Designing a minibinder against a bacterial glutathione-dependent formaldehyde-activating enzyme

Target sequence: MKHYNCPYCHAYLNAAGYIALGVKKPHGNSGVILLSEEIGDYTTKINPKLDIHEGELTHFHCPSCTESLHLPSDERLVRILKTDSNGVEHTVIFSAINGERSTYLISDERQLTFGEHALKFMDPEWYLKL

Starting binder sequence: NEKEEKIKELLRRFLELLEEFIEGLENGDIDDFIDFANRLFLEFIKVMAIAGGNEEYEELAAEFIDFLLAEDEDDVEKYLEILKKIRKFILSLL

Modelled complex:
């Protein structure tokens, strides 16, 4: 069994086979974005009236504790936690820019990268600051 | 039992929002249906993340997701059915 959690409050983020995260626009509209639980699958579901454009930086927050999920070192990247069926915890880092396909799966023992845009964030400075 | 009181506080706040939405749908008095539905779902996820997931929660979440992704705002009876199931579930936790 695998779980996705907020890195701050550890709230369970899975809902009906998706990862459910809060999104917020600068002028007050809030909503939910649903991400695939499968790493490397960039299918997302969002209510179309939230009107998030390709290339737009999407502002993610935990639906429970409301903390921003963006990396302090690079606001273009979002962090959540994943625990696999063996109990091994991974940090999942993905792009907050709508339409970008880059994901990093990081544990103590390995780093895996996914997505056609993964080279954009290969700067080791953010990785070393995890 | 501070955790249980916090959970019940969240359930009561969610229930207030849910009742407001149900009443608005019944009266045709929702200004921005989709915005309200997104707000309600965020509160639902918050409550369930703290109260603990179970099979009934997952089934209700799946129905709520179908409602959130529906492009046909005019199916009020379908939405009311889902919301009333959620209300019944929340009331059973209080």
């Amino acid at each position: 069994m695998k779980h996705y959690n907020c890195p701050y409050c550890h709230a369970y983020l899975n809902a009906a086979g998706y990862i459910a995260l809060g999104v917020k626009k600068p002028h007050g509209n809030s909503g939910v974005i649903l991400l695939s639980e499968e790493i490397g699958d960039y299918t997302t579901k969002i209510n179309p009236k939230l009107d998030i454009h390709e290339g737009e930086l999407t502002h993610f927050h935990c639906p429970s504790c409301t903390e921003s999920l963006h990396l302090p070192s690079d606001e273009r990247l979002v962090r959540i936690l994943k625990t696999d069926s063996n109990g091994v915890e991974h940090t999942v880092i993905f792009s907050a820019i709508n339409g970008e396909r880059s994901t990093y799966l990081i544990s103590d023992e390995r780093q895996l990268t996914f997505g056609e845009h993964a080279l954009k964030f290969m700067d080791p400075e953010w990785y070393l600051k995890l | 039992n501070e955790k249980e009181e916090k959970i019940k506080e969240l359930l009561r706040r969610f229930l207030e929002l849910l009742e407001e939405f149900i009443e608005g749908l019944e009266n045709g008095d929702i200004d921005d249906f989709i915005d309200f539905a997104n707000r309600l779902f965020l509160e639902f996820i918050k409550v369930m993340a703290i109260a603990g997931g179970n099979e009934e929660y997952e089934e209700l979440a799946a129905e709520f997701i179908d409602f959130l992704l529906a492009e046909d705002e005019d199916d009020v009876e379908k939405y009311l059915e889902i919301l009333k199931k959620i209300r019944k579930f929340i009331l059973s936790l209080l």

All structures and binding outcomes here are computed predictions, untested by experiment.

1. The predicted effect of Asp35→Pro in the binder is that binding gets neither stronger nor weaker. Asp35, in helix 2, only grazes target Asn29 and Ser30, and proline makes no lasting contact, so there appears to be little to lose. The starting sequence remains the working design.

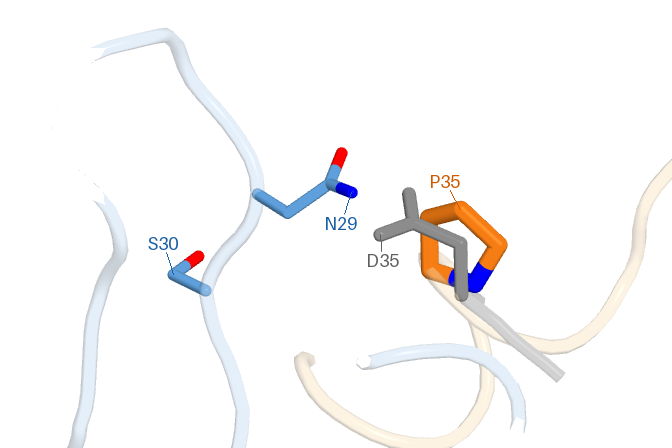
Asp35→Pro near Asn29 and Ser30, with the old side chain gray, the new one orange and target residues blue. Dashes in these pictures mark polar contacts in a single prediction; the text counts only contacts that most of the models share.

2. Ala49→Ser is expected to strengthen the complex. Alanine at this helix 2 position brushes target Ala11, Tyr12 and Ser64, whereas serine packs against Tyr12. A slightly larger, polar side chain seems to suit this loop, and Ser49 enters the working design.

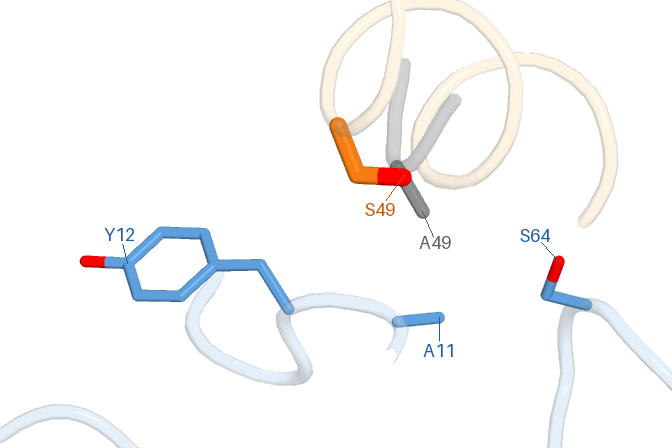
Ala49→Ser with target Ala11, Tyr12 and Ser64.

3. Swapped into the working design, Ile65→Trp severely impairs predicted binding. Ile65, in helix 3, rests on Leu34 in a target strand. With tryptophan the binder cannot be placed reliably, perhaps because the large ring does not fit. Ile65 stays.

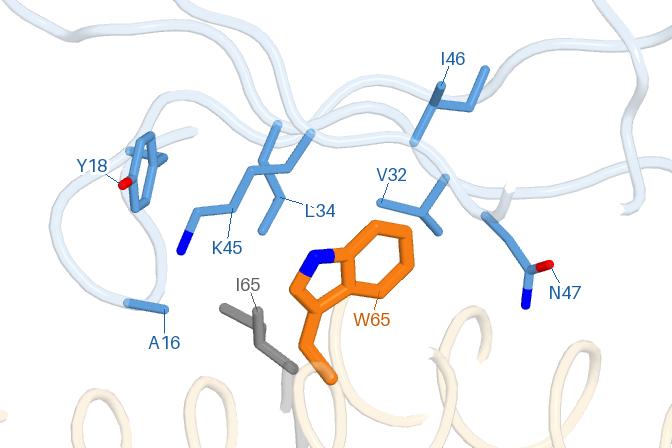
Ile65→Trp amid target residues including Tyr18, Val32 and Leu34.

4. Relative to the working design, Asp35→Glu/Phe41→Gln is predicted to disfavor complex formation. Phe41, in helix 2, packs against target Val32, and the mutant has no dependable binding geometry. Making a hydrophobic contact polar is a plausible cause, though the two mutations are not separated. Neither is kept.

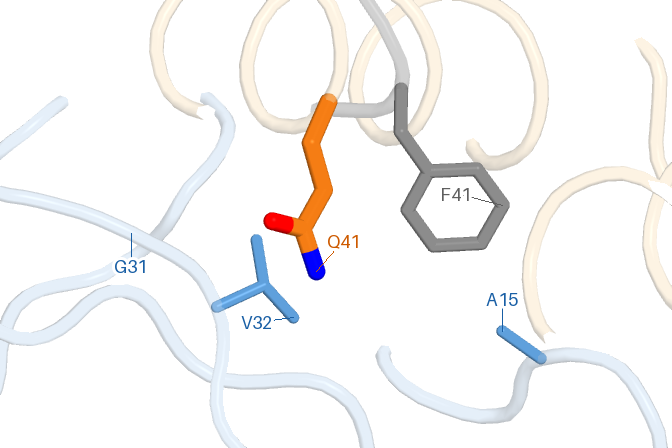
Phe41→Gln with target Ala15, Gly31 and Val32.

5. Carrying Ile65→Leu, the binder is predicted to bind worse than the working design. Leucine matches isoleucine in size and hydrophobicity, yet the placement becomes uncertain. Together with the tryptophan result, this suggests that isoleucine's particular branched shape matters beside target Leu34. It is retained.

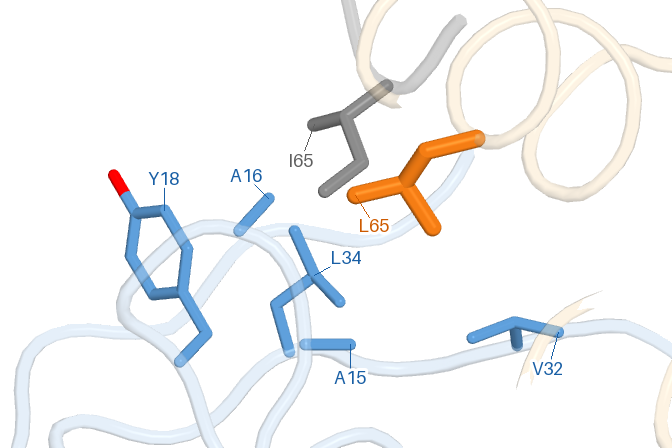
Ile65→Leu near target Tyr18, Val32 and Leu34.

6. The predicted effect of Lys46→Glu/Ile65→Lys is much weaker binding. One mutation reverses the charge of a helix 2 residue lying against target Ser64; the other puts a charge where the binder meets target Leu34. No clear binding mode emerges. The earlier losses at position 65 make it a suspect, but Glu46 may contribute. Both are discarded.

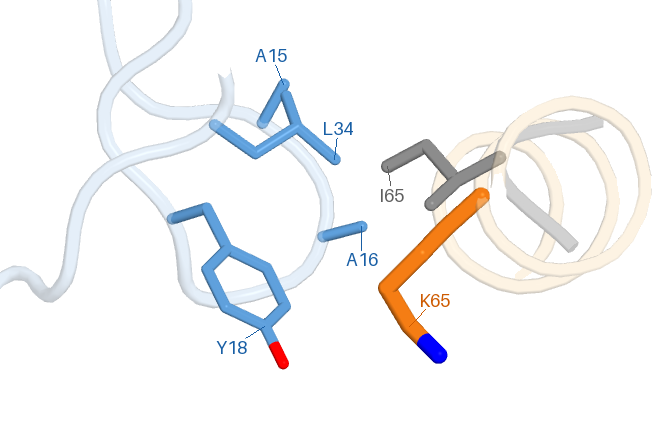
Ile65→Lys with target Ala15, Ala16, Tyr18 and Leu34.

7. Leu42→Ile/Leu68→Tyr is expected to strengthen the complex. In helix 3, Leu68 offers only a backbone hydrogen bond to target Asn47. Tyrosine preserves it, packs against Val32 and Asn47, and hydrogen-bonds to the Val32 backbone, a good use of a ring tipped with a hydroxyl. In helix 2, Ile42 keeps leucine's contact with target Pro63 but loses Val32. The new contacts point to tyrosine, without isolating its effect. Both are carried forward.

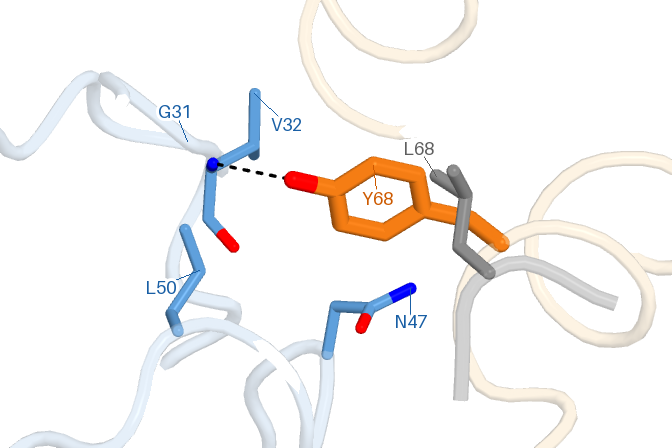
Leu68→Tyr with target Gly31, Val32, Asn47 and Leu50.

8. Swapped into the working design, Glu58→Lys/Leu69→Ala impairs predicted binding. Glu58 hydrogen-bonds to the backbone of target Ala16, which lysine scarcely reaches. Leu69 covers target Leu34, Lys45 and Ile46, while alanine retains only Lys45. Either loss along helix 3 could matter, and the pair is dropped.

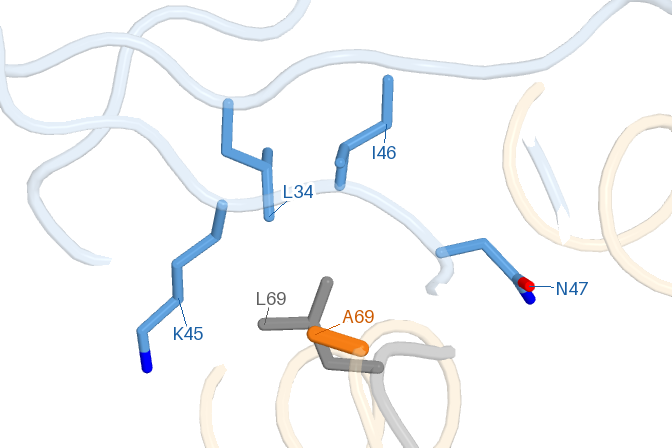
Leu69→Ala with target Leu34, Lys45, Ile46 and Asn47.

9. Relative to the working design, Ile45→Leu is predicted to favor complex formation strongly. This helix 2 residue keeps its contacts with target Ala20 and Pro63 and adds Val32, which binder Ile42 now reaches too. Moving the branch one carbon outward apparently fits this hydrophobic patch more snugly. Leu45 is adopted.

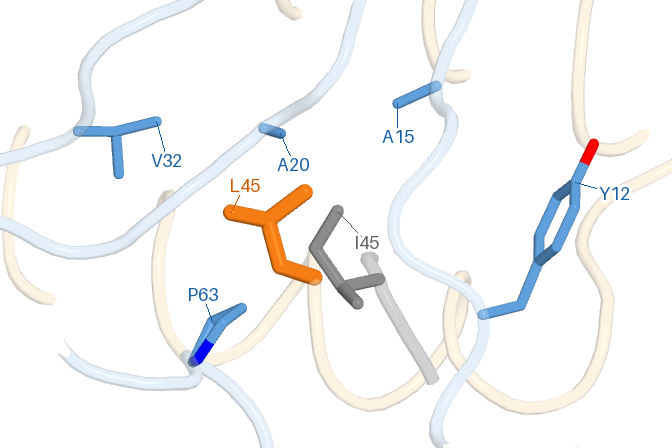
Ile45→Leu with target residues including Ala20, Val32 and Pro63.

10. Carrying Ile34→His, the binder is predicted to bind much like the working design. Histidine, in helix 2, still lies against target Lys49 and trades packing on Asn47 for a hydrogen bond. Elsewhere, binder Ile65 gains target Ala15 while binder Asn38 loses its packing on Ser30. The exchanges seem to balance, and Ile34 stays.

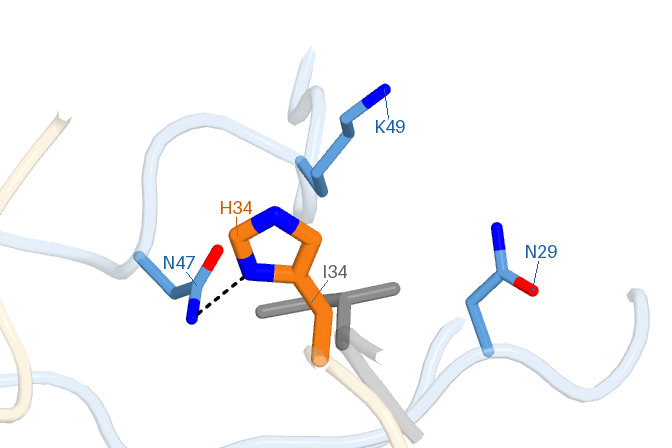
Ile34→His with target Asn29, Asn47 and Lys49.

11. The expected effect of Ser49→Arg/Gly52→Leu is far weaker binding. By now Ser49 packs against target Ala11 and shares a backbone-to-backbone hydrogen bond with Tyr12. Arg49 and Leu52, the latter in a binder loop, both pack against Tyr12, but serine's two interactions disappear. Binder Lys46 gains target Ser64, while Ile42 loses target Val32. The added bulk may prevent a close approach; neither mutation is kept.

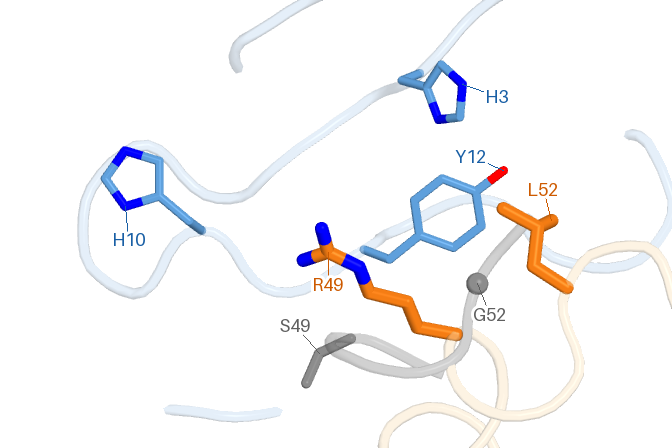
Ser49→Arg/Gly52→Leu near target His3, His10 and Tyr12, with the old binder superimposed on the new pose.

12. Asn38→Asp/Leu69→Thr is expected to strengthen the complex. Asp38, in helix 2, keeps asparagine's packing on target Ser30 and Gly31 and replaces a hydrogen bond to the Ser30 backbone with a salt bridge to Lys25. Binder Asp35 also pairs with Lys25, packs against Gly28 and hydrogen-bonds to the Asn29 backbone. Thr69 retains target Lys45 but gives up Ile46. Charge complementarity is a plausible explanation, although neither mutation is tested alone. Both join the working design.

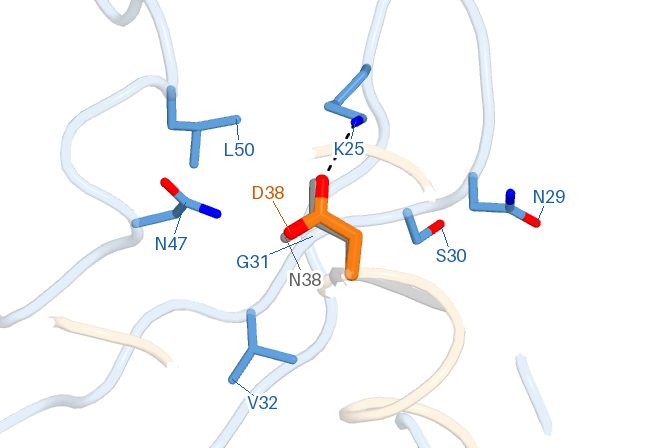
Asn38→Asp with target residues including Lys25, Ser30 and Gly31.

13. Swapped into the working design, Gly53→Ala/Tyr68→Arg sharply impairs predicted binding. Arginine reproduces tyrosine's hydrogen bond and packing at target Val32 but no longer rests on Asn47. Loop residue 53 only skims the target in either form. Binder Asp35 loses its hold on target Lys25, Gly28 and Asn29. The ring may help seat the binder, or the loop may need glycine's flexibility. Both original residues stay.

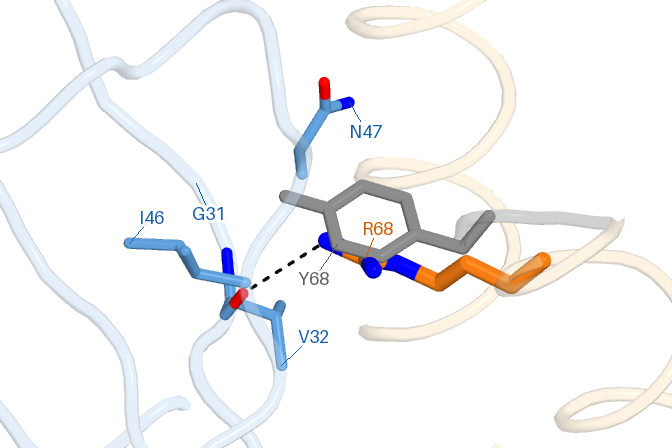
Tyr68→Arg with target Gly31, Val32, Ile46 and Asn47.

14. Relative to the working design, Met48→Phe is predicted to disfavor complex formation strongly. Methionine, in helix 2, lightly touches target Tyr12, Asn14 and Ala15. Phenylalanine packs against all three, but binder Phe41 loses target Leu34. The rigid ring may gain local contact at the expense of the overall fit, and Met48 is retained.

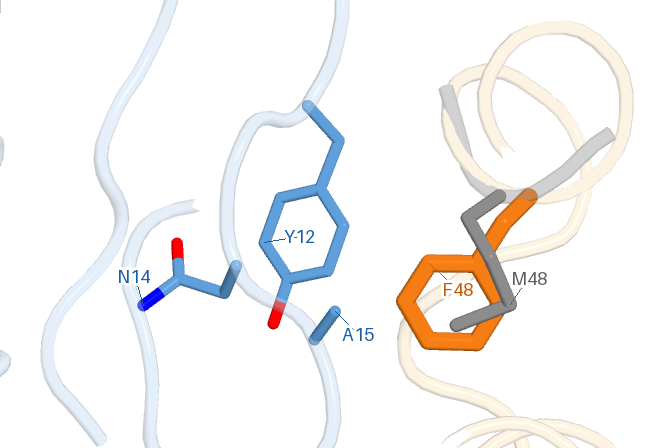
Met48→Phe with target Tyr12, Asn14 and Ala15.

15. Carrying Arg39→Ile/Asp75→Gln, the binder is predicted to bind worse than the working design. Position 39, in helix 2, packs against target Asn29 either way, and loop position 75 makes no persistent contact. Binder Asp35, however, loses its packing on target Gly28 and its hydrogen bonds to Asn29. The cost seems indirect, and the contacts do not reveal which mutation causes it. The pair is set aside.

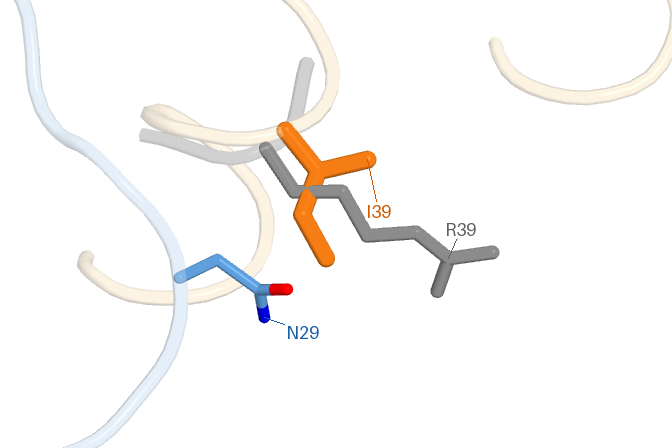
Arg39→Ile beside target Asn29.

16. The predicted effect of Glu58→Leu/Ala62→Ile is much weaker binding. Leucine packs against target Ala16 but cannot make glutamate's hydrogen bond to its backbone. Position 62, also in helix 3, remains at the fringe of Ala16, and binder Asp35 loses interactions with target Lys25, Gly28 and Asn29. Both replacements of Glu58 forfeit the same bond, suggesting it matters, though each comes with a second mutation. The working design is unchanged.

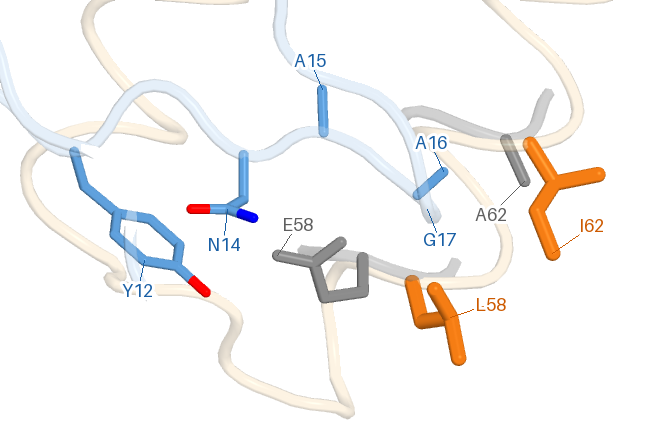
Glu58→Leu/Ala62→Ile near target residues including Ala15, Ala16 and Gly17.

17. Asp38→Ser/Tyr57→Ser is expected to weaken the complex. Ser38 hydrogen-bonds to the backbone of target Ser30 but lacks the salt bridge to Lys25, and binder Asp35 disengages from the same loop. New packing of binder Lys46 and Thr69 on target Ser64 and Ile46, respectively, does not compensate. Position 57, in helix 3, has no stable target contact, so the lost charge is the likelier cause. Neither mutation is kept.

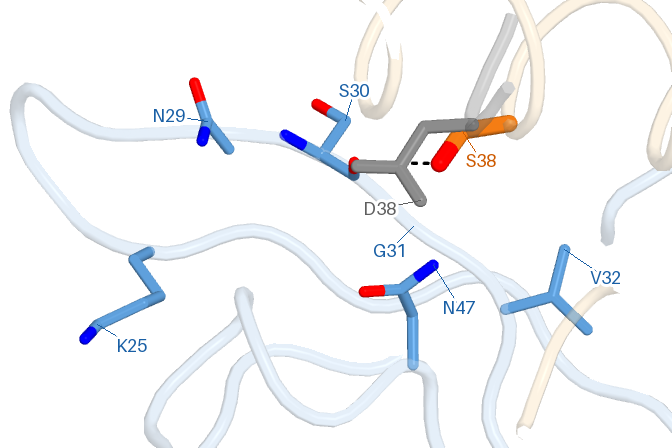
Asp38→Ser with target residues including Lys25, Ser30 and Gly31.

The best design is that of trial 12, carrying Asn38→Asp/Leu42→Ile/Ile45→Leu/Ala49→Ser/Leu68→Tyr/Leu69→Thr. Its interface is modelled with confidence, and it is predicted to bind far better than the starting design.

Final binder sequence: NEKEEKIKELLRRFLELLEEFIEGLENGDIDDFIDFADRLFIEFLKVMSIAGGNEEYEELAAEFIDFYTAEDEDDVEKYLEILKKIRKFILSLL

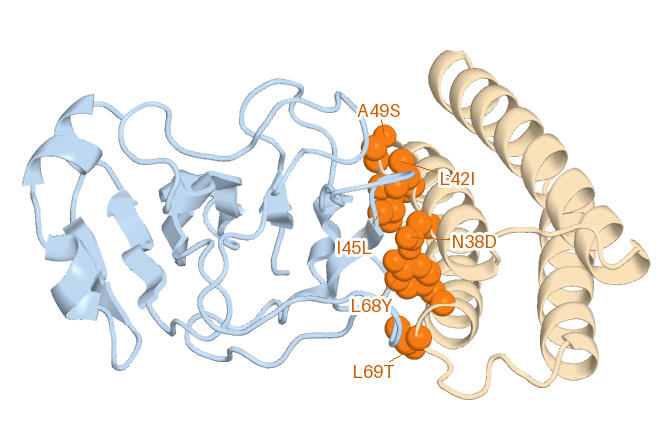
The final complex, with the target pale blue, the binder pale orange and side chains that differ from the start as orange spheres.

The predictions favor a closely fitted hydrophobic center on binder helices 2 and 3: Phe41, Ile42, Leu45 and Ile65 over target Ala20, Val32, Leu34 and Pro63. Shape counts, with leucine preferred at 45 and isoleucine at 65. Binder Tyr68 extends this center by packing against target Val32 and Asn47 and hydrogen-bonding to the Val32 backbone.

Around it, the predictions favor acidic binder residues at 35 and 38 facing target Lys25, a small serine at 49 beside target Ala11 and Tyr12, and a hydrogen-bond acceptor such as Glu58 for the backbone of target Ala16. Binder position 34 accepts either isoleucine or histidine. The changes to avoid are a rigid ring at 48, extra bulk at 65 and, on the less certain evidence of paired mutations, polar or charged residues in the center, large side chains at 49 and 52, and anything that pulls Asp35 away from the target's Lys25 loop.